A tyrosine on a glycine-rich loop marks this site on the target, a bacterial T6SS immunity protein Tdi1 C-terminal domain-containing protein. Around it lie acidic side chains and hydrophobic patches. The binder is an antibody Fv, numbered sequentially along its heavy and light chains. Every structure and binding effect described here is computed, not measured.

Target sequence: MDIIKELNESWGWAGLQALEVVGENDFGNLIIKDVQGRYWRLMPEECSCAVVASDRQALDVLSADQDFLQDWHMAGLTKIAREHCGPLTEGRKYCLKIPGVLGGEYKAENLASAPLHELIRLSGDVARQMQDLPDGAQVKLNVVD

Starting design: VH: QVQLQESGPGLVKPSETLSLTCTVSGFTGKFLFVHWVRQAPGKGLEWLGVILNDIVLSYNTPFTSRLTISVDTSKNQFSLKLSSVTAADTAVYYCARFRGRAFDHWGQGTLVTVSS VL: EIVLTQSPDFQSVTPKEKVTITCRASQSIMRLLHWYQQKPDQSPKLLIKHRSELVSGIPSRFSGSGSGTDFTLTINSLEAEDAATYYCQQSFVSPRTFGQGTKLEIK

This is the structural model for those sequences.
Amino acid sequence: MDIIKELNESWGWAGLQALEVVGENDFGNLIIKDVQGRYWRLMPEECSCAVVASDRQALDVLSADQDFLQDWHMAGLTKIAREHCGPLTEGRKYCLKIPGVLGGEYKAENLASAPLHELIRLSGDVARQMQDLPDGAQVKLNVVD
Amino acid sequence: QVQLQESGPGLVKPSETLSLTCTVSGFTGKFLFVHWVRQAPGKGLEWLGVILNDIVLSYNTPFTSRLTISVDTSKNQFSLKLSSVTAADTAVYYCARFRGRAFDHWGQGTLVTVSS
Amino acid sequence: EIVLTQSPDFQSVTPKEKVTITCRASQSIMRLLHWYQQKPDQSPKLLIKHRSELVSGIPSRFSGSGSGTDFTLTINSLEAEDAATYYCQQSFVSPRTFGQGTKLEIK
């Protein structure tokens, strides 16, 4: 599966034009370089993808920051996920069964694993649906059975 | 712009049921989380429960036997009912929209006094 | 249940000063800590979400930091309008809980 293609298809609506994945963690968080040289962080568990560094120098500063590193590693949650779900198998990442934007809680009963490309797609679809709409906008949504 | 407004009687007698309404306007998305939070006079904030659209997700444990949260989806009107009230239930009651893990919009609050 | 403990409970402050309020969680809550401002007779107002994300329309003199169990709200040049009670709140698990509040008054 081409992760760059999936990122652009699933998150292009948010302005992402992915060029390269430069980091990942066990929850499928990604650091993504875009075509403008900015760096984004994808957080599938929160259905969020946003710029975190404006260029490589800013990314290097961020990567040395202890608050960022603690947030990035997710060590405590990863330990719980490994205990509850077992170790990850190839191509899979830990996730929330119910994502945080939908009220999902960070507890063992809400932890699972899934293929990374599915997490990218699902998180992008949920985030798109969670957008506020302009006044007077009308949207038809197709229900997938 | 999302707005929330609480309404209901300001005075409720002990042992009766407190009943409040939260009307949500300006919401156009698919997922609407409404939380209820209260604040006793001069005290801090206490979370009561949450409803997603028409599905109650959780009540705070001390209230599970007395609290009902519901919605009339035709009016986007959320209701809170708290039975068997005492003076300890005197508080300002808020409804709040949850988005991105935080309460980004709050109603103005409505004071409910439990008194004979 | 996650207990959030704020410090101080009360502080008398002078305009232009830097003010720091802390919030300590009884267990790690990662970045899922939010800050609210409540002025007398008003509803709480969201200032900062996810530890350090400043909400649109909130003045840049407000900032947040920390992670895990220890979090800080900073007001870098206090203005008179910042006199209020400040609450931290966690969204890591149910029940959602708030700190007990920190009241700032103008000296």
């Amino acid at each position: 599966m081409d992760i760059i293609k999936e990122l652009n298809e699933s998150w292009g609506w948010a302005g992402l034009q992915a060029l390269e994945v430069v980091g990942e963690n066990d929850f499928g968080n990604l650091i993504i370089k875009d075509v403008q040289g900015r760096y984004w962080r994808l957080m599938p568990e929160e259905c969020s993808c946003a710029v975190v560094a404006s260029d490589r120098q800013a990314l290097d500063v961020l990567s040395a920051d202890q608050d960022f590193l603690q947030d990035w590693h997710m060590a405590g949650l990863t330990k719980i996920a490994r205990e509850h779900c077992g170790p990850l198998t190839e191509g899979r990442k830990y996730c929330l069964k119910i994502p945080g934007v939908l009220g999902g809680e960070y507890k063992a009963e809400n932890l699972a694993s899934a293929p990374l490309h599915e997490l990218i797609r699902l998180s992008g679809d949920v985030a798109r649906q969670m957008q506020d709409l302009p006044d007077g906008a009308q949207v038809k949504l197709n229900v997938v059975d | 712009q999302v707005q929330l407004q609480e309404s209901g009687p300001g005075l409720v007698k002990p042992s009766e049921t407190l009943s409040l309404t939260c009307t949500v306007s300006g919401f156009t998305g698919k997922f609407l989380f409404v939380h209820w939070v209260r604040q006793a006079p001069g005290k801090g904030l206490e979370w009561l429960g949450v409803i997603l659209n028409d599905i109650v997700l959780s009540y705070n444990t001390p209230f599970t036997s007395r609290l009902t949260i519901s919605v009339d989806t035709s009016k986007n009107q959320f209701s809170l009912k708290l039975s068997s009230v005492t003076a300890a239930d005197t508080a300002v009651y808020y409804c709040a929209r949850f988005r991105g893990r935080a309460f980004d919009h709050w109603g103005q609050g409505t004071l409910v006094t439990v008194s004979s | 249940e996650i207990v959030l403990t704020q410090s101080p409970d009360f502080q008398s402050v002078t305009p232009k000063e830097k003010v720091t309020i802390t919030c300590r969680a009884s267990q790690s809550i990662m970045r899922l800590l939010h800050w609210y401002q409540q002025k007398p007779d008003q509803s709480p107002k969201l200032l900062i979400k996810h530890r350090s994300e400043l909400v649109s329309g909130i003045p840049s003199r407000f900032s947040g930091s920390g992670s895990g169990t220890d979090f800080t709200l900073t007001i870098n040049s206090l203005e008179a309008e910042d006199a209020a009670t400040y609450y931290c709140q966690q969204s890591f698990v149910s029940p959602r809980t708030f700190g007990q509040g920190t009241k700032l008054e103008i000296k």

## Mutant 1

The start serves as the first working design. Its heavy R101 forms a salt bridge with target E46 and touches target G100, G104 and Y106, while light R31 pairs with target E45 and D71. Which label fits heavy R101L plus light R31N: beneficial, detrimental or neutral?

Detrimental, by prediction, so both are dropped. The mutant cannot be placed reliably on the target, and neither substitution can be blamed alone.

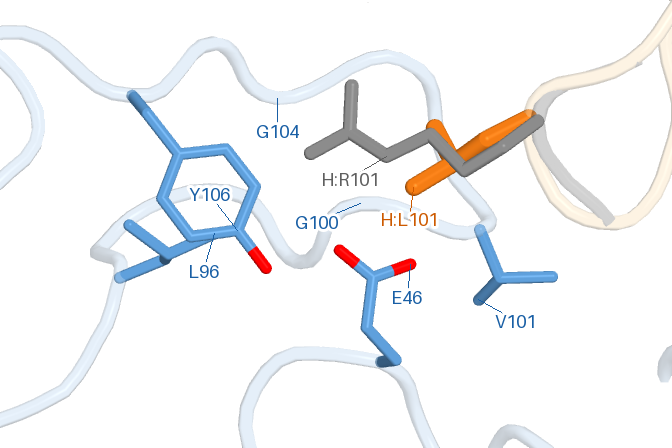
Heavy R101L is laid onto the earlier pose near target E46, G104 and Y106, with the old side chain gray, the new one orange and target residues blue. Here and below, any dashes link polar atoms that lie close in one sampled model; some don't hold up in repeat predictions, and the text doesn't count them.

## Mutant 2

Heavy R97 forms a salt bridge with target D132. Does heavy R97T enhance affinity over the working design?

No, predicted affinity is comparable, and arginine stays. Threonine makes no lasting contact, but heavy R99, which also pairs with target D132, may cover the loss.

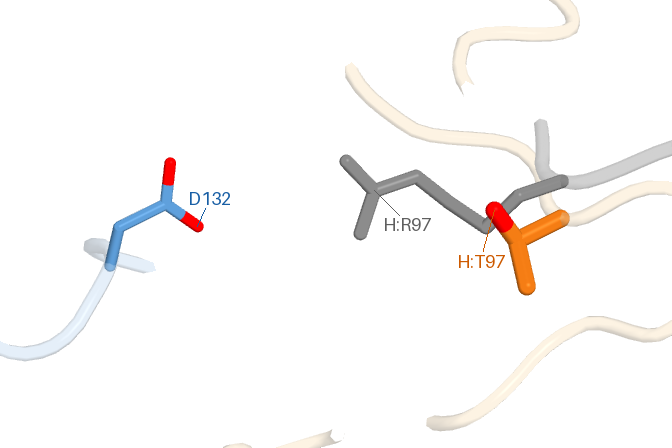
Heavy R97T appears beside target D132.

## Mutant 3

Light R31 pairs with target E45 and D71, while light V93 grazes target E105 and Y106. Do light R31F and V93K together help or harm binding?

They harm predicted binding, and neither is kept. Without a dependable model of the complex, the cause remains open.

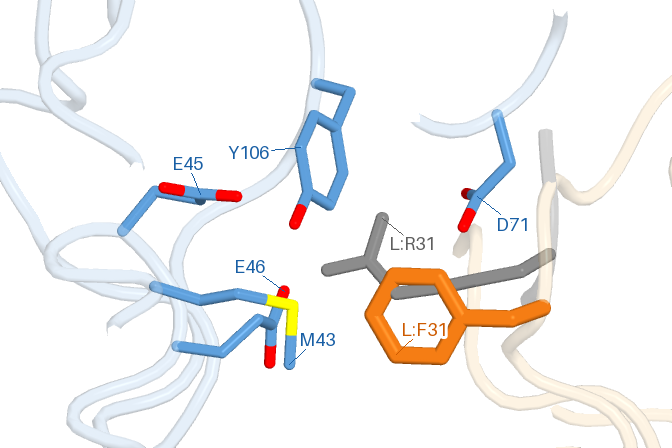
Light R31F is shown with target M43, E45 and D71.

## Mutant 4

Light F92 rests against target Y106, and their backbones share a hydrogen bond. Does light F92Y strengthen the binder's hold?

No, computed binding stays roughly where it was, so phenylalanine remains. Tyrosine keeps both interactions, and its hydroxyl apparently adds little.

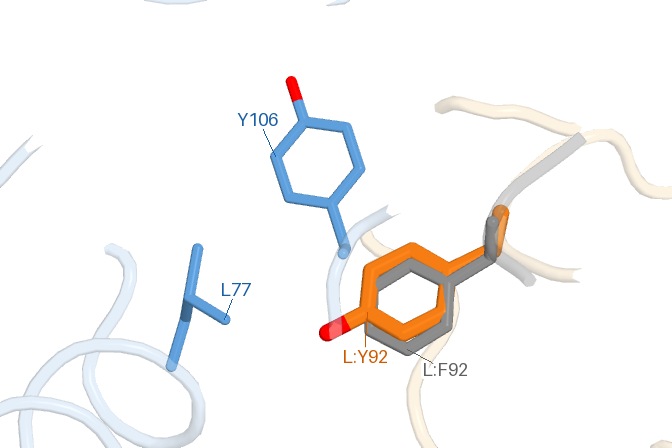
Light F92Y appears with target L77 and Y106.

## Mutant 5

Light R51, in CDR-L2, only brushes target D67 and D71. How does light R51A rate?

Most likely neutral, according to the prediction, and it is not adopted. Alanine has no stable partner, and contacts elsewhere are both gained and lost. The arginine seems peripheral in this pose.

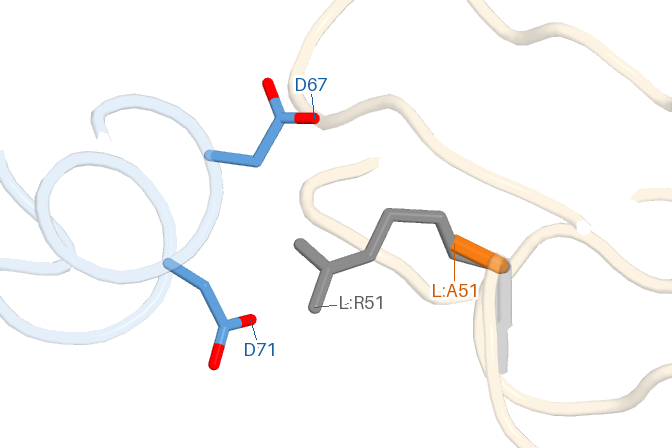
Light R51A is drawn beside target D67 and D71.

## Mutant 6

Heavy F33, in CDR-H1, lies against target loop residues V101, L102 and G103. Does heavy F33V impair binding?

No, predicted binding improves greatly, and this becomes the working design. Valine touches only target L102, and the binder shifts. Heavy K30, heavy L57 and light S94 now nestle against target Q129, G103 and E105, respectively, although light-chain bonds to target E45 and D67 are lost. The smaller side chain probably lets the surrounding loops seat better.

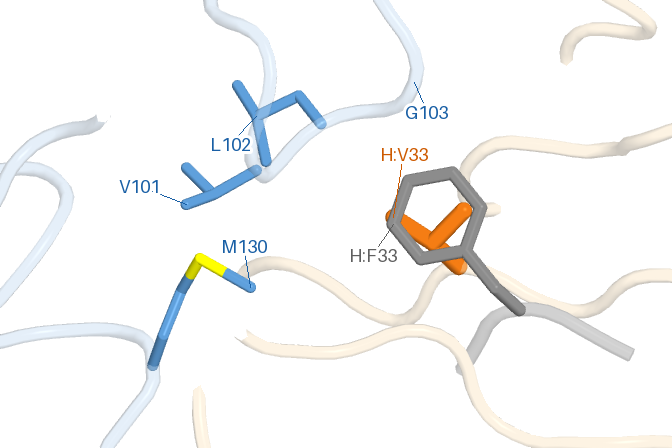
Heavy F33V is shown with target V101, L102 and G103.

## Mutant 7

Heavy F98, in CDR-H3, leans on target V101. Is heavy F98Q best called beneficial, detrimental or neutral?

Beneficial, by prediction, and it joins the working design. Glutamine hydrogen-bonds to the backbone of target G100, and heavy N53 gains packing against target N142. A flexible amide plausibly suits this loop's accessible backbone better than a ring with no polar group.

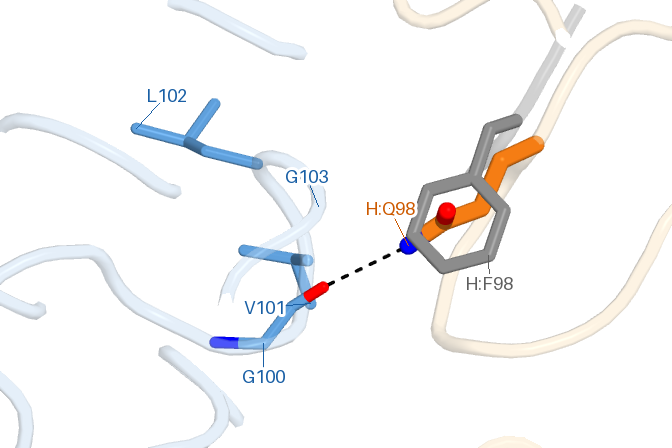
Heavy F98Q appears beside target G100 and V101.

## Mutant 8

Heavy D54 touches target V143, and heavy Q98 bonds to the backbone of target G100. Does combining heavy D54I and Q98W enhance affinity?

No, predicted affinity is sharply diminished, and the pair is discarded. Isoleucine holds no contact, while tryptophan only skims target G100. The binder moves, breaking CDR-H1 hydrogen bonds to target Q129 and L133. Tryptophan's bulk may displace it, but the two effects cannot be separated.

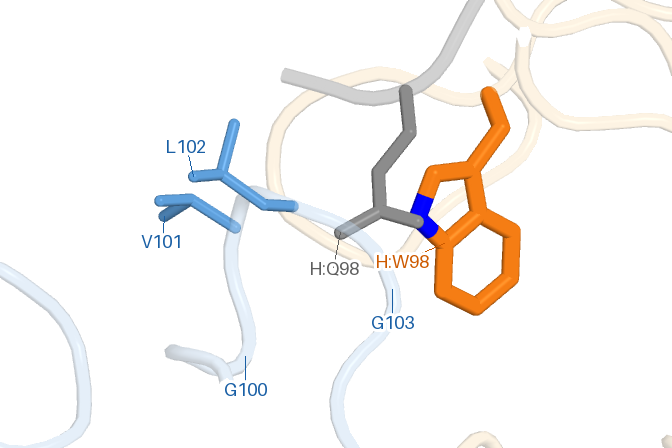
Heavy Q98W is drawn with target G100 through G103.

## Mutant 9

Heavy N53, in CDR-H2, hydrogen-bonds to the backbone of target N142 and fits against target N142 and V144. Plainly put, does heavy N53L help or harm?

It harms modelled binding, so asparagine stays. Leucine makes no persistent contact, and heavy K30, L52 and D54 lose their packing along target N142 to V144. The amide's hydrogen bond, which leucine cannot supply, probably holds this terminal stretch in place.

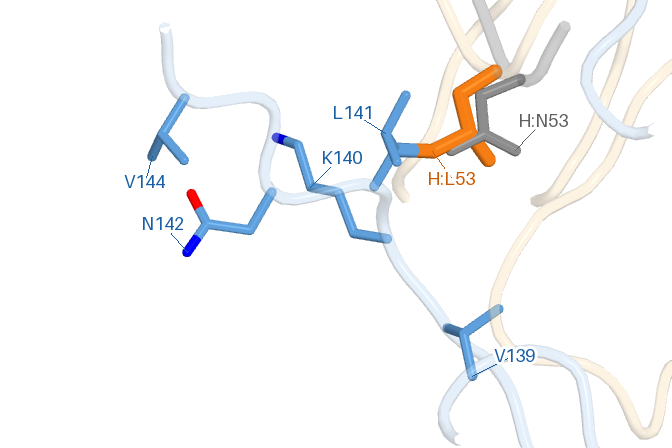
Heavy N53L appears with target L141, N142 and V144.

## Mutant 10

Heavy K30 bonds to target Q129 through both backbone and side chain, and touches target N142. Does heavy K30L tighten the hold on the target?

No, predicted binding is about the same, and lysine is retained. Leucine loses the hydrogen bonds but still rests on target Q129, while the backbone of heavy Q1 gains a bond to target D135. These changes may balance out.

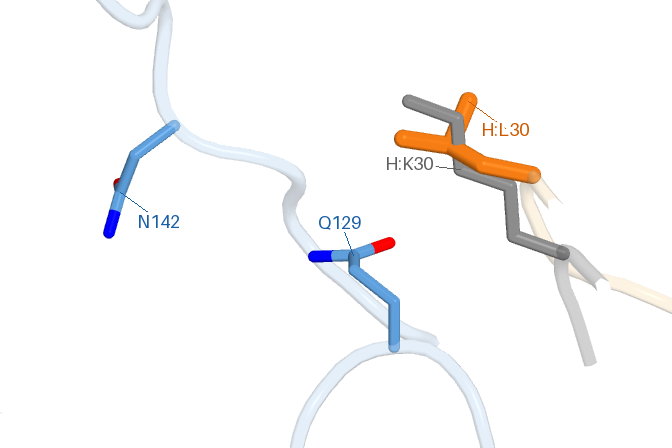
Heavy K30L is shown beside target Q129 and N142.

## Mutant 11

Light R31 now lies against target M43 and forms a salt bridge with target D71. What rating does light R31Y earn?

Its predicted effect is neutral, and arginine stays. Tyrosine keeps the contact with target M43, while light R51 takes up a salt bridge to target D71, which likely compensates.

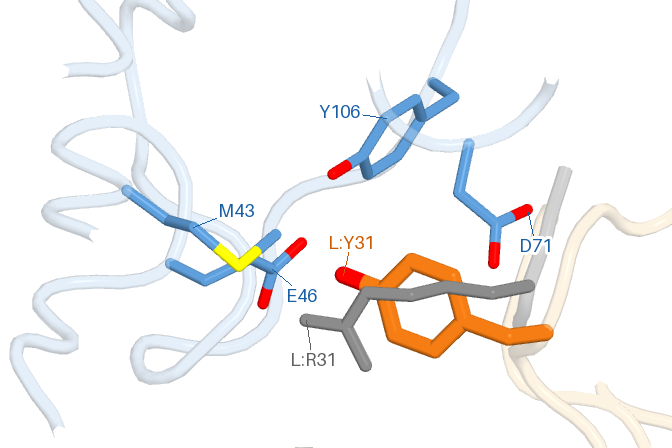
Light R31Y appears with target M43 and D71.

## Mutant 12

Heavy R99 pairs its charge with target D132. Does heavy R99S impair binding?

No, computed binding is left intact, though serine is not adopted. It has no regular contact, and light S67 loses hydrogen bonds to target D67 and Q70. As with heavy R97T, the remaining arginine may be enough for target D132.

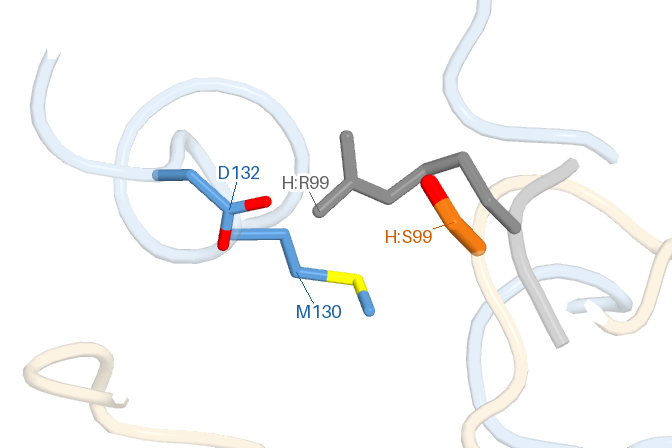
Heavy R99S is drawn near target M130 and D132.

## Mutant 13

Heavy N53 and Q98 hydrogen-bond to the target backbone at N142 and G100, respectively. Is heavy N53Y plus Q98W beneficial, detrimental or neutral?

Strongly detrimental in the prediction, so the working design stands. No trustworthy pose emerges. Exchanging backbone-binding amides for large rings could cost both bonds and fit, though each substitution's share is unknown.

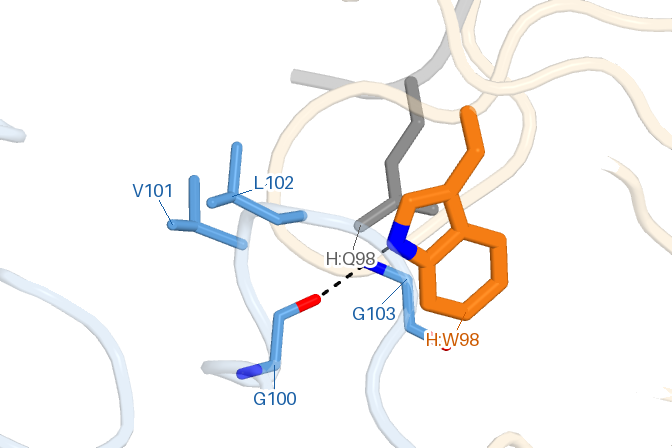
Heavy Q98W is shown alongside target G100, V101, L102 and G103.

## Mutant 14

Light L32, in CDR-L1, sits against target Y106. Does the light L32F mutant show enhanced affinity?

No, expected affinity is comparable, and leucine remains. Phenylalanine touches target E46 as well as Y106, but other contacts lapse, including that of light M30 with target Y106. The larger ring seems merely to redistribute packing.

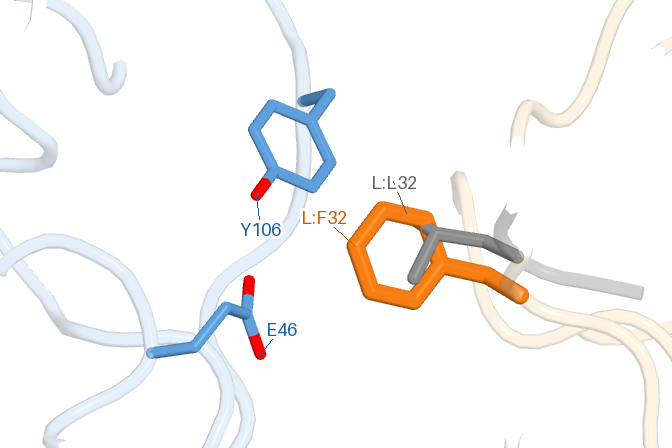
Light L32F appears beside target E46 and Y106.

## Mutant 15

Heavy G100, in CDR-H3, makes only glancing contact with target G100 and V101. Does heavy G100Y help or harm?

It harms predicted binding, so glycine stays. Tyrosine adds packing against target V101 and M130, and heavy Q98 gains a bond to the backbone of target V101. These contacts do not explain the decline; perhaps the binder's loop needs glycine's flexibility.

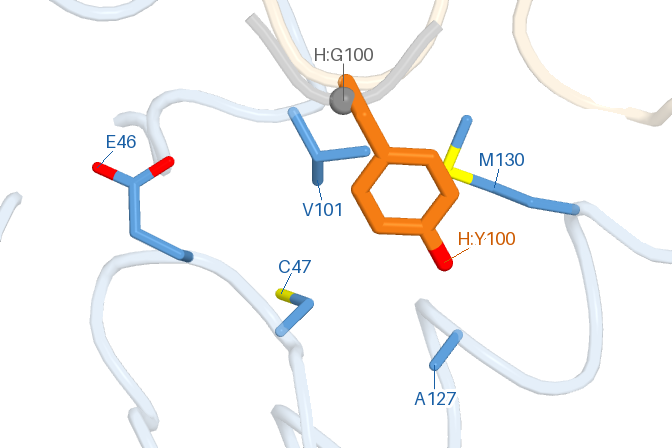
Heavy G100Y is drawn with target V101 and M130.

## Mutant 16

Heavy T28 touches target L133 and bonds to its backbone. Heavy R101 forms a salt bridge with target E46 and contacts target G100, G104 and Y106. Do heavy T28S and R101G together strengthen the hold?

Yes, predicted binding is much stronger, and both enter the working design. Serine hydrogen-bonds to the backbone of target Q131, D132 and L133, and to the D132 side chain. Glycine makes no sustained contact, but heavy F31, Q98 and R99 gain contacts with target V126, V101 and M130, respectively. Smaller residues may let both loops settle closer, although neither substitution can be credited alone.

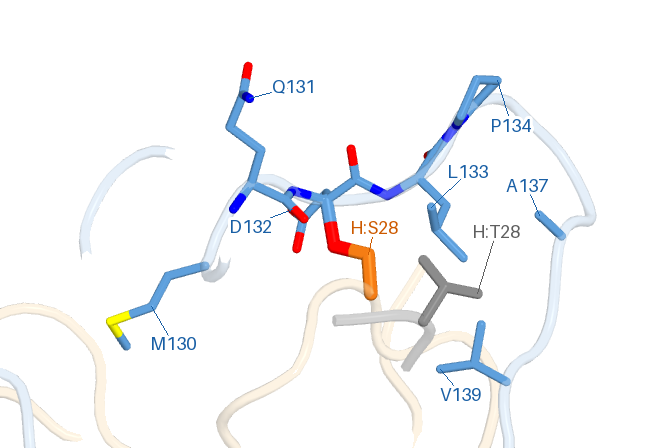
Heavy T28S appears with target Q131, D132 and L133.

## Mutant 17

Heavy L52, in CDR-H2, presses against target L102. Does heavy L52D impair binding?

Yes, modelled binding is severely impaired, and leucine is kept. Aspartate scarcely reaches target L102, the binder repositions, and heavy S28 loses its bond to target L133. Despite new contacts from heavy V56, a charge probably fits poorly against this hydrophobic patch.

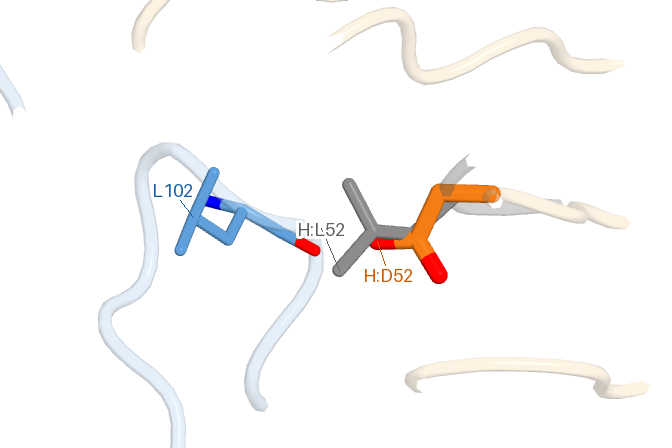
Heavy L52D is shown beside target L102.

## What this target wants

The best design overall is mutant 16, which carries heavy T28S, F33V, F98Q and R101G and is predicted to bind far better than the start.

Final design: VH: QVQLQESGPGLVKPSETLSLTCTVSGFSGKFLVVHWVRQAPGKGLEWLGVILNDIVLSYNTPFTSRLTISVDTSKNQFSLKLSSVTAADTAVYYCARQRGGAFDHWGQGTLVTVSS VL: EIVLTQSPDFQSVTPKEKVTITCRASQSIMRLLHWYQQKPDQSPKLLIKHRSELVSGIPSRFSGSGSGTDFTLTINSLEAEDAATYYCQQSFVSPRTFGQGTKLEIK

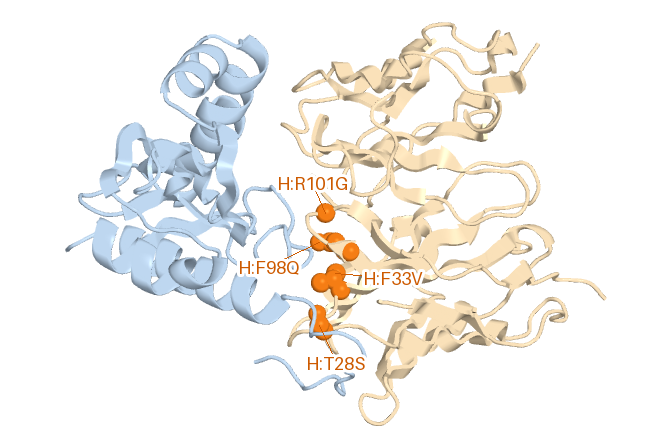
The final complex shows the target in pale blue and the binder in pale orange, with side chains that differ from the start as orange spheres.

The predictions favor hydrophobic cover for target L102, supplied by a compact valine at heavy 33, leucine at heavy 52 and phenylalanine at heavy 31. They also favor amides at heavy 53 and 98 that hydrogen-bond to the target backbone and, as a pair, serine at heavy 28 with glycine at heavy 101. Light M30, L32 and F92 surround target Y106, where the larger side chains tried bring no computed gain.

Individual salt bridges appear less decisive: heavy R97, heavy R99 and light R31 can each be replaced alone with little predicted effect, perhaps because another arginine is nearby. The predictions argue against aspartate at heavy 52, leucine at heavy 53, and bulky aromatic rings at heavy 33, 98 and 100, even where a ring touches more of the target.